# Designing a minibinder against an Asp23/Gls24 family protein

The target is an Asp23/Gls24 family envelope stress response protein from Saccharopolyspora, possibly a single domain of it. Its site combines an exposed strand, an arginine-rich helix and neighbouring loops.

Target sequence: MSAPVAEAQDAGERGSLEIDRGVLRKIVEHAASGVPGVARTRRGPSAKLSGPAEELRIRLDLPVSYPEPVRETARAVREAVSEELERLADAGVLNVEVTVSALVPAARRNRVE

Starting binder, 78 residues: QPLFPIGEPNLLARSEGVSIYLFLRRAGDDIAATFEIIDNDEVTRVPGFIYDPETGKFTHPDDPDRKWSIEEVLRLLQ

Predicted structure:
């Protein structure tokens, strides 16, 4: 609180801490994994982030369960990701491009015995 | 002449704010199919299907014993 001109100098170069990009990625992946319709797979959702923390562009590989509707699941994922990034990191989302990485049947219909 | 020409978008369904396209691409001896949902400018891609032009059906390696009609895929994509 008492720092004079030296404070401005430090702030201009390395003054603020930024949340690690790996942490932001983990927030996205975790938020997506909790949404109904997202499949529980060994690898789970996988994200790549770009852009500034206030306007993130996200490419998300998303394993989904069917017959849950894909579009509804993707919408819910986008909502959850945006909400959790804002809540936990004060980060903003510009868009989320979703690619379905796996189609997991929720149940087997028939068994041959 | 083909029902779904390779190399160009094939509009399958449209409603207010939502469009679903099919893209076909040759992949060796297979015809690879990707569905793309555009929902108020948000894009979801569903790759990995294989299209059989003789039957008009799709398969996916994650459920290899199931054959999907285009109507069944569209129902999945909603």
């Amino acid at each position: 609180m008492s720092a004079p001109v030296a404070e401005a100098q430090d702030a201009g170069e390395r003054g603020s801490l930024e949340i690690d990009r790996g942490v932001l990625r983990k927030i996205v992946e975790h938020a997506a994994s909790g949404v109904p319709g997202v499949a529980r797979t060994r690898r789970g959702p996988s994200a790549k982030l770009s852009g500034p923390a206030e306007e993130l562009r996200i490419r998300l590989d998303l394993p989904v369960s069917y017959p849950e509707p894909v579009r509804e699941t993707a919408r819910a994922v986008r909502e959850a990701v945006s909400e959790e990034l804002e809540r936990l990191a004060d980060a903003g989302v510009l868009n989320v491009e979703v690619t379905v990485s796996a189609l997991v049947p929720a149940a087997r219909r028939n068994r041959v015995e | 002449q083909p029902l779904f020409p390779i190399g160009e978008p094939n509009l399958l369904a449209r409603s207010e704010g939502v469009s679903i396209y099919l893209f076909l691409r040759r992949a060796g001896d297979d015809i690879a199919a990707t569905f793309e949902i555009i929902d108020n400018d948000e894009v979801t891609r569903v790759p990995g299907f294989i299209y059989d032009p003789e039957t008009g059906k799709f398969t996916h390696p994650d459920d290899p014993d199931r054959k999907w009609s285009i109507e069944e895929v569209l129902r999945l994509l909603q």

All structures and binding effects here are computed, not measured. Each mutant is compared with the parent sequence, the best design up to that point. Edits always refer to the binder.

## Mutant 1

How does A13L/E42Q/L74I alter recognition of the target?

Result: Predicted recognition improves. Strand residue 42 trades its salt bridge with target R78 for a hydrogen bond, and binder I37 gains contact with target V70. Positions 13 and 74 make no lasting target contact. No edit can be credited alone, but all three enter the parent sequence.

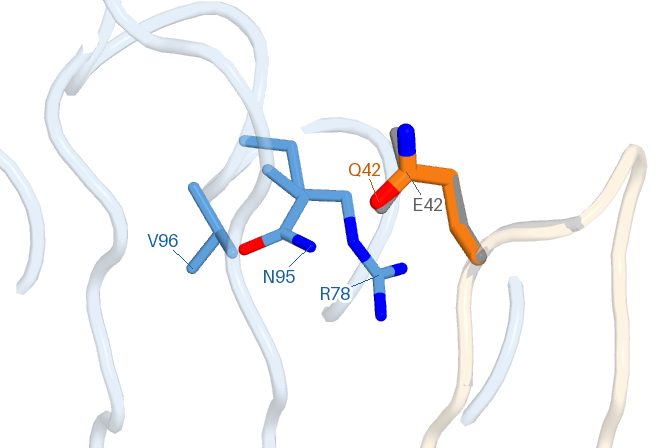
E42Q near target R78, N95 and V96, with the old side chain gray, the new one orange and target residues blue. Only one of the repeated predictions is pictured each time, with dashes for its possible hydrogen bonds; only those that persist from model to model count as bonds in the text.

## Mutant 2

Say we engineer D62F/D63P into the binder: gain, loss or no real change?

Result: A large predicted loss. These loop aspartates hydrogen-bond to the target's L103 backbone and Y66, respectively. Their replacements pack nearby, and F62 bonds through its backbone, but neither side chain can hydrogen-bond, a plausible cost.

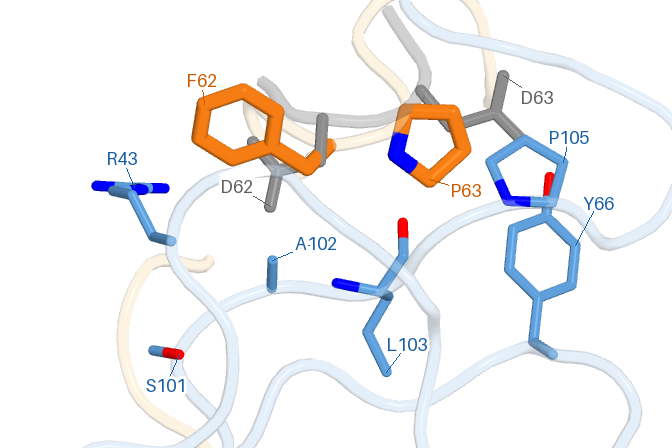
D62F/D63P with target Y66, A102 and L103.

## Mutant 3

Does T44W/D62W leave the binder holding the target better or worse than the parent sequence does?

Result: Much worse, as modelled. Strand residue T44 loses its hydrogen bond to target R78, and loop residue 62 its bond to target L103. Both tryptophans find packing, but binder I37 loses hold of the target helix, suggesting crowding.

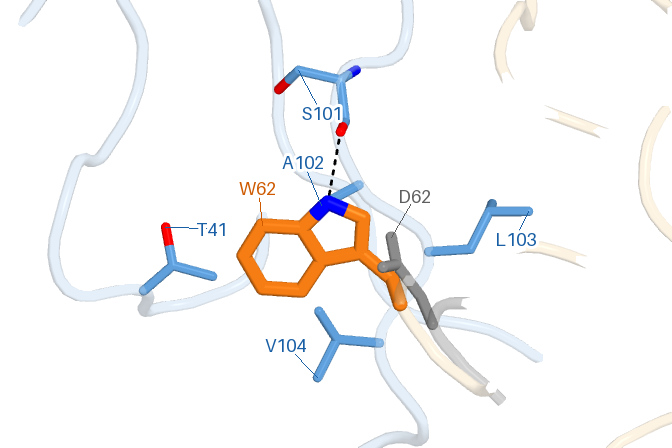
D62W with target S101 through V104.

## Mutant 4

Does V43E/V46I/D62F damage binding?

Result: It does; predicted binding suffers. On the pairing strand, E43 brings negative charge near target E97, whose salt bridge with binder R45 disappears. Repulsion and the lost bonds at 62 may outweigh I46's added contact with target V70.

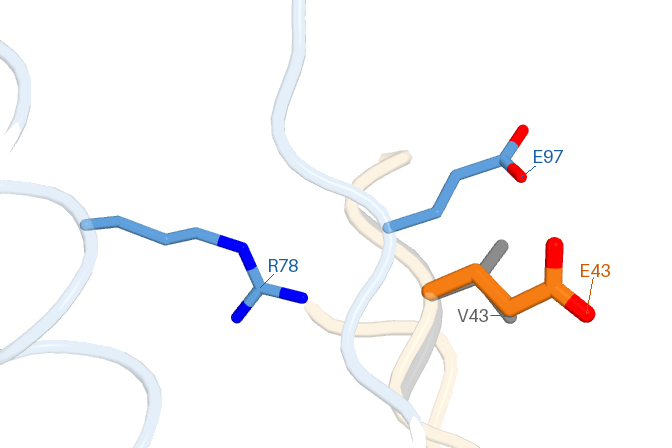
V43E with target R78 and E97.

## Mutant 5

What does H60G/D62E do to recognition?

Result: Predicted recognition is essentially unchanged. Glycine removes strand residue 60's packing against target L103. E62 loses its hydrogen bonds but lies against target L103 and V104, perhaps compensating. The parent sequence stays.

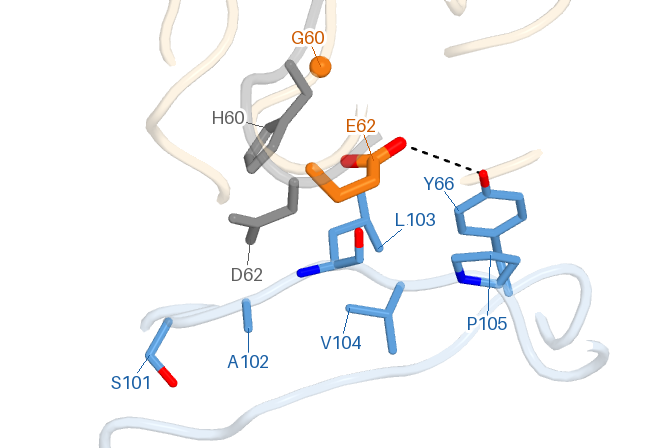
H60G/D62E with target Y66 and S101 through P105.

## Mutant 6

Suppose we introduce F49Y/R66E/Q78E: gain, loss or no real change?

Result: A predicted loss. Strand residue 49 still meets target L103, and terminal E78 gains a backbone bond to target R71. However, E66 gives up a light touch on target Y66, and binder L76 loses target V70. These small shifts identify no clear cause.

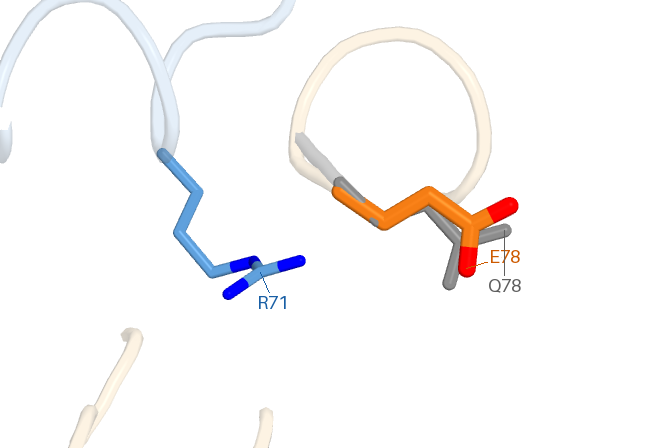
Q78E with target R71.

## Mutant 7

Is binding better or worse with V46G/F49Y/L77M?

Result: Much worse in the prediction. Y49 and helix residue M77 keep their predecessors' contacts, whereas G46 nearly loses target V100. Glycine probably leaves a hydrophobic gap and loosens the pairing strand.

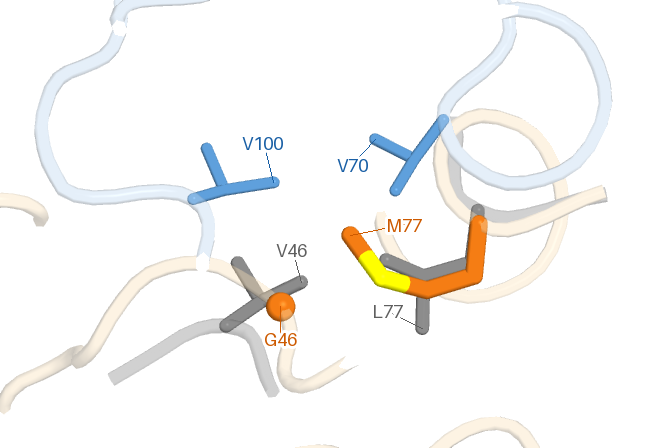
V46G/L77M with target V70 and V100.

## Mutant 8

Does D30K/R66K/L76N harm binding?

Result: It doesn't; predicted binding is stable. Helix residue 76 exchanges packing on target Y66, V70 and L103 for hydrogen bonds to the target's P67 and E68 backbone, apparently an even trade. K66 rests against target Y66, while K30 stays clear. None is kept.

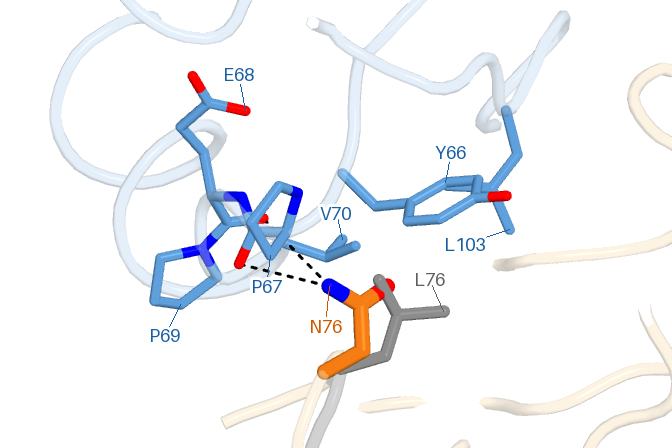
L76N with target Y66 through V70 and L103.

## Mutant 9

How does P61K/L76W affect recognition?

Result: Predicted recognition improves. W76 keeps leucine's contacts, reaches target V64 and P67, and hydrogen-bonds to the target's E68 backbone. Its broad ring and NH suit a hydrophobic patch edged by exposed backbone. Loop residue K61 only grazes target S101, so tryptophan is the likelier contributor. Both edits enter the parent sequence.

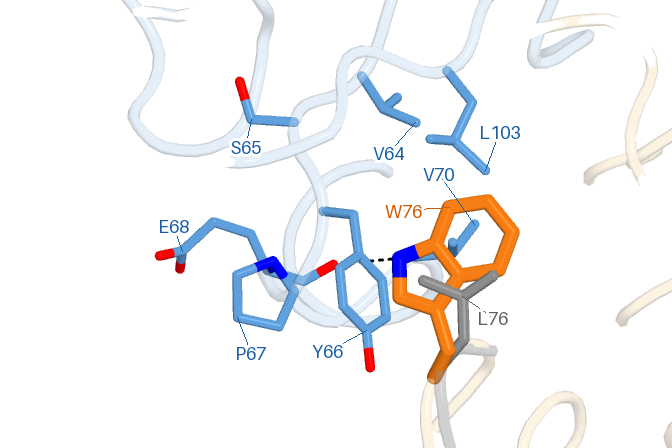
L76W with target V64 through E68, V70 and L103.

## Mutant 10

Say we add N40Q/V46Y/P47N: gain, loss or no real change?

Result: A large predicted loss. Y46 and N47 add bonds to the target's backbone, but loop residue 47 leaves target T99, and Q40 loses a faint contact with target R75. Binder Q42 also loses its bond to target V96, hinting that the strand pairing shifts.

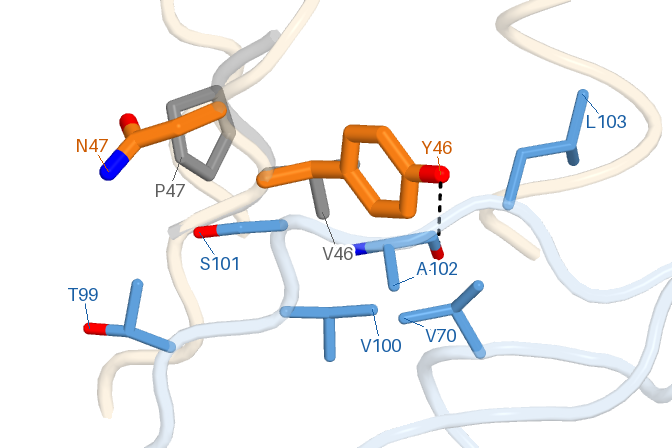
V46Y/P47N with target V70 and T99 through L103.

## Mutant 11

With P47A/D62E, how does the binder compare with the parent sequence?

Result: It binds much worse, as computed. A47 gains a backbone bond to target V100 but abandons target T99, while E62 loses the bond to target L103. Since D62E is tolerated in mutant 5, suspicion falls on removing the rigid proline, though the two mutants also differ elsewhere.

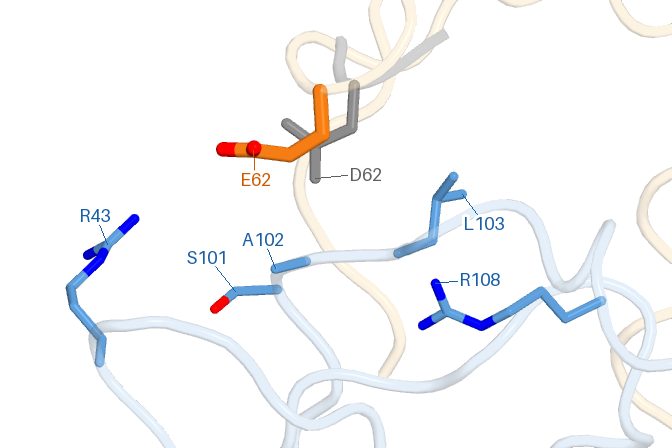
D62E with target S101, A102, L103 and R108.

## Mutant 12

Does D39N/D62E weaken binding?

Result: It does; predicted binding suffers greatly. Strand residue D39 forms salt bridges with target R71 and R75, whereas neutral N39 makes no lasting contact. Losing the charge probably matters, although E62 again lacks the bond to target L103.

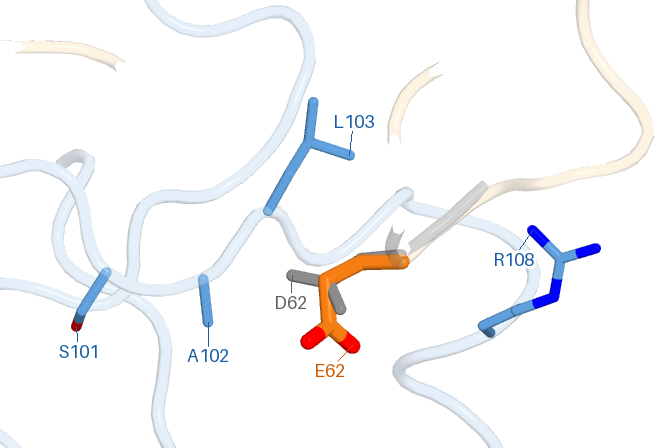
D62E with target S101, A102, L103 and R108.

## Mutant 13

How does D62E/W76V change recognition?

Result: Predicted recognition worsens. Of tryptophan's broad packing, V76 retains only target Y66, and the bond to target E68 goes. Valine seems too small for this patch, but E62 also loses contact with target L103.

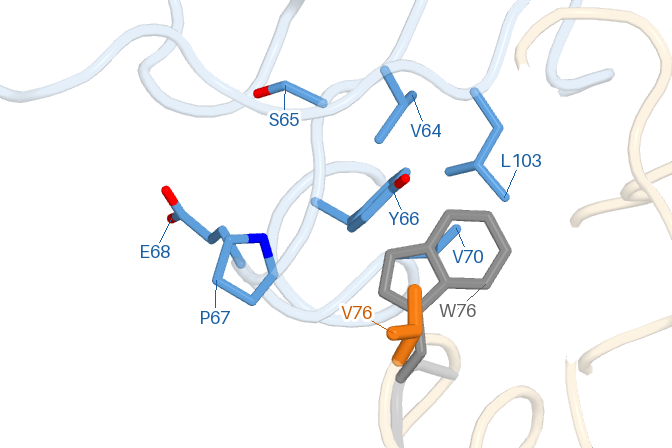
W76V with target V64 through E68, V70 and L103.

## Mutant 14

Suppose we make I37L/D39S/P47A: gain, loss or no real change?

Result: A predicted loss. Strand residue L37 keeps target R71 but loses target V70. S39 cannot form salt bridges, and A47 again leaves target T99. Any of these could contribute.

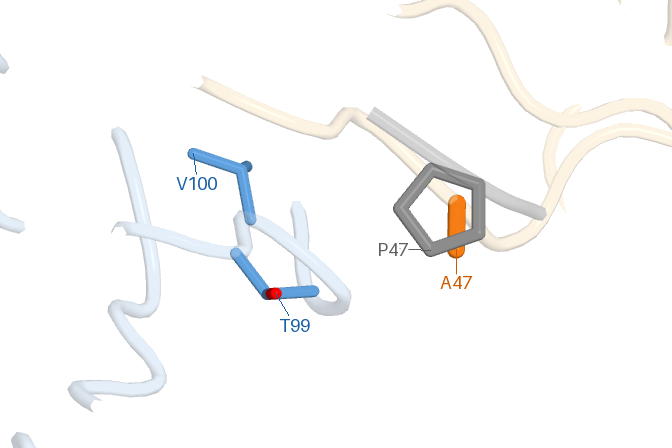
P47A with target T99 and V100.

## Mutant 15

Is binding better or worse with V18Y/V43L?

Result: Neither; predicted binding is about equal. Strand residue 18 still lies against target R71. L43 keeps its backbone bonds and packs beside target E97 without the like charge of E43, which may explain its tolerance. Neither edit is kept.

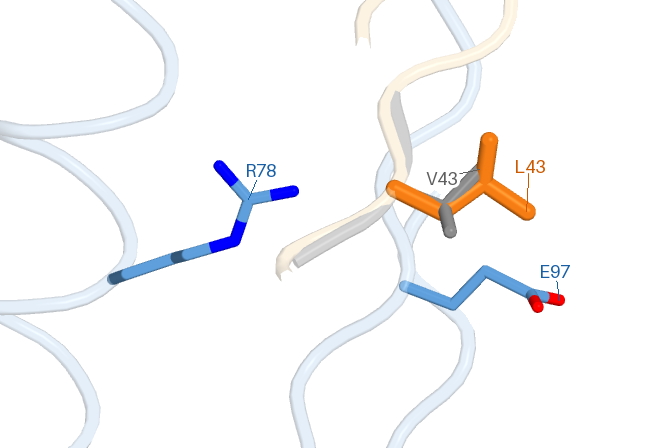
V43L with target R78 and E97.

## Mutant 16

Does D39N/P47V/Q78R impair binding?

Result: It does; predicted binding falls sharply. The mutant cannot be placed reliably on the target, so its contacts are unknown. Removing an acid and adding arginine near the target's basic helix is plausibly unfavorable, as is losing the proline.

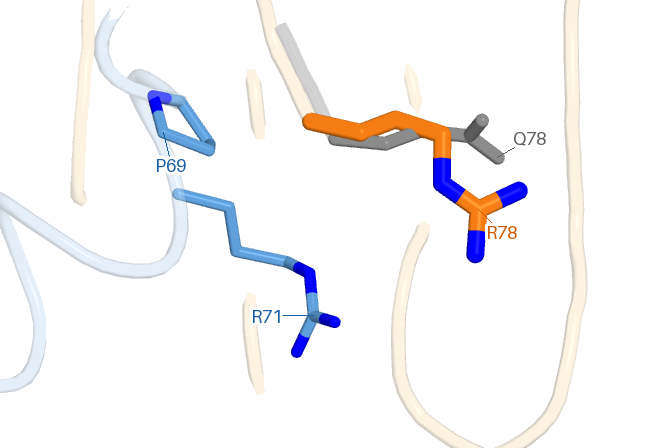
Q78R, laid onto the parent sequence's pose, with target P69 and R71.

## Mutant 17

What happens to recognition with D39E/Q42N?

Result: Predicted recognition is about the same. E39 preserves the salt bridges to target R71 and R75, suggesting that charge matters more than length here. N42 still meets target R78 but no longer bonds to target V96. The parent sequence stays.

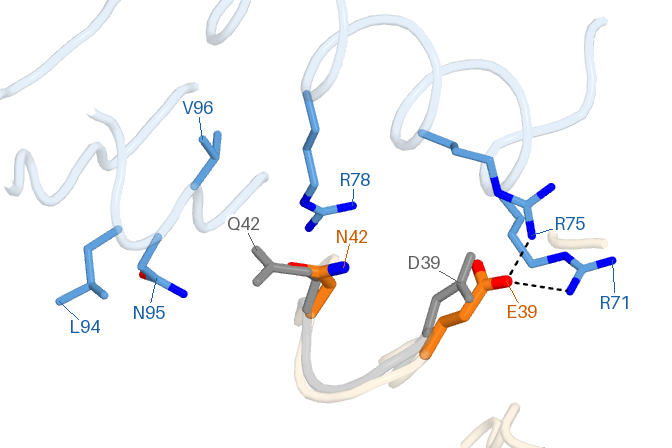
D39E/Q42N with target R71, R75, R78 and V96.

## Mutant 18

Say we build in D62S/R66K/W76N: gain, loss or no real change?

Result: A predicted loss. S62 keeps the bond to target L103, but K66 loses its hydrogen bond to target Y66. N76 bonds to the target's loop backbone while giving up most of the packing. Asparagine apparently matches leucine but falls short of tryptophan.

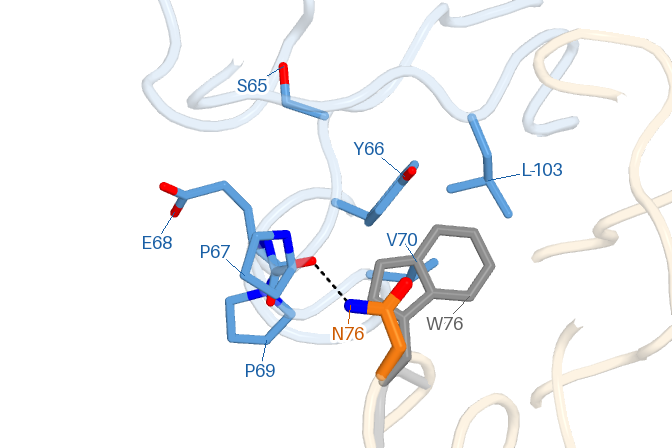
W76N with target S65 through V70 and L103.

## Mutant 19

Does the binder fare better or worse against the target with N40R/D62S/L77M?

Result: Much worse, as modelled. S62 still bonds to target L103, but M77 loses the backbone bond to target R71. R40 makes no lasting contact, yet binder D39 loses its salt bridge to target R75. Added positive charge in this loop may disturb that pairing.

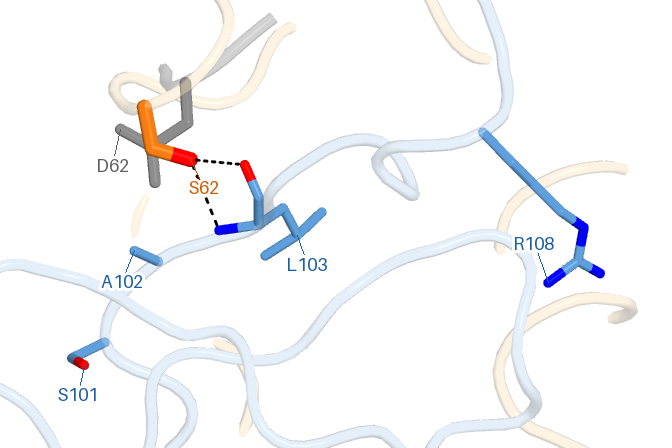
D62S with target S101, A102, L103 and R108.

## What the target wants

The best design is mutant 9, carrying A13L/E42Q/P61K/L74I/L76W. Its interface is confidently modelled, and its predicted binding is far better than that of the starting binder.

Final sequence: QPLFPIGEPNLLLRSEGVSIYLFLRRAGDDIAATFEIIDNDQVTRVPGFIYDPETGKFTHKDDPDRKWSIEEVIRWLQ

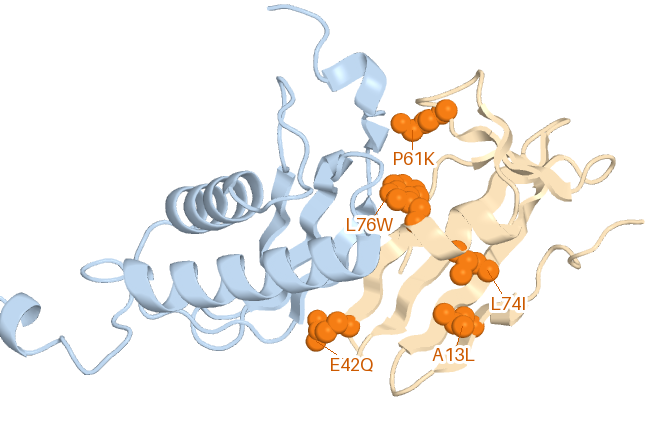
The final complex, with the target pale blue, the binder pale orange and side chains that differ from the start as orange spheres.

The predictions favor a binder strand, residues 43–45, paired with the backbone of target V98 and V100. Around it they favor Q42 and T44 against target R78, R45 beside target E97, a compact hydrophobic residue at 46 and proline at 47. The target's helix appears to want an acid at binder 39 for R71 and R75, with I37 and L77 covering V70. Tryptophan at binder 76 best suits the patch around target Y66, combining broad packing with a hydrogen bond.

These preferences are inferred from modelled contacts and combined edits. With that caution, the predictions argue against neutralising binder 39, adding positive charge near the target's arginines, placing an acid at 43, using glycine or tyrosine at 46, replacing P47 or shrinking W76. At binder 62, aspartate is the safest choice, and every mutant with an aromatic residue there is predicted to bind worse.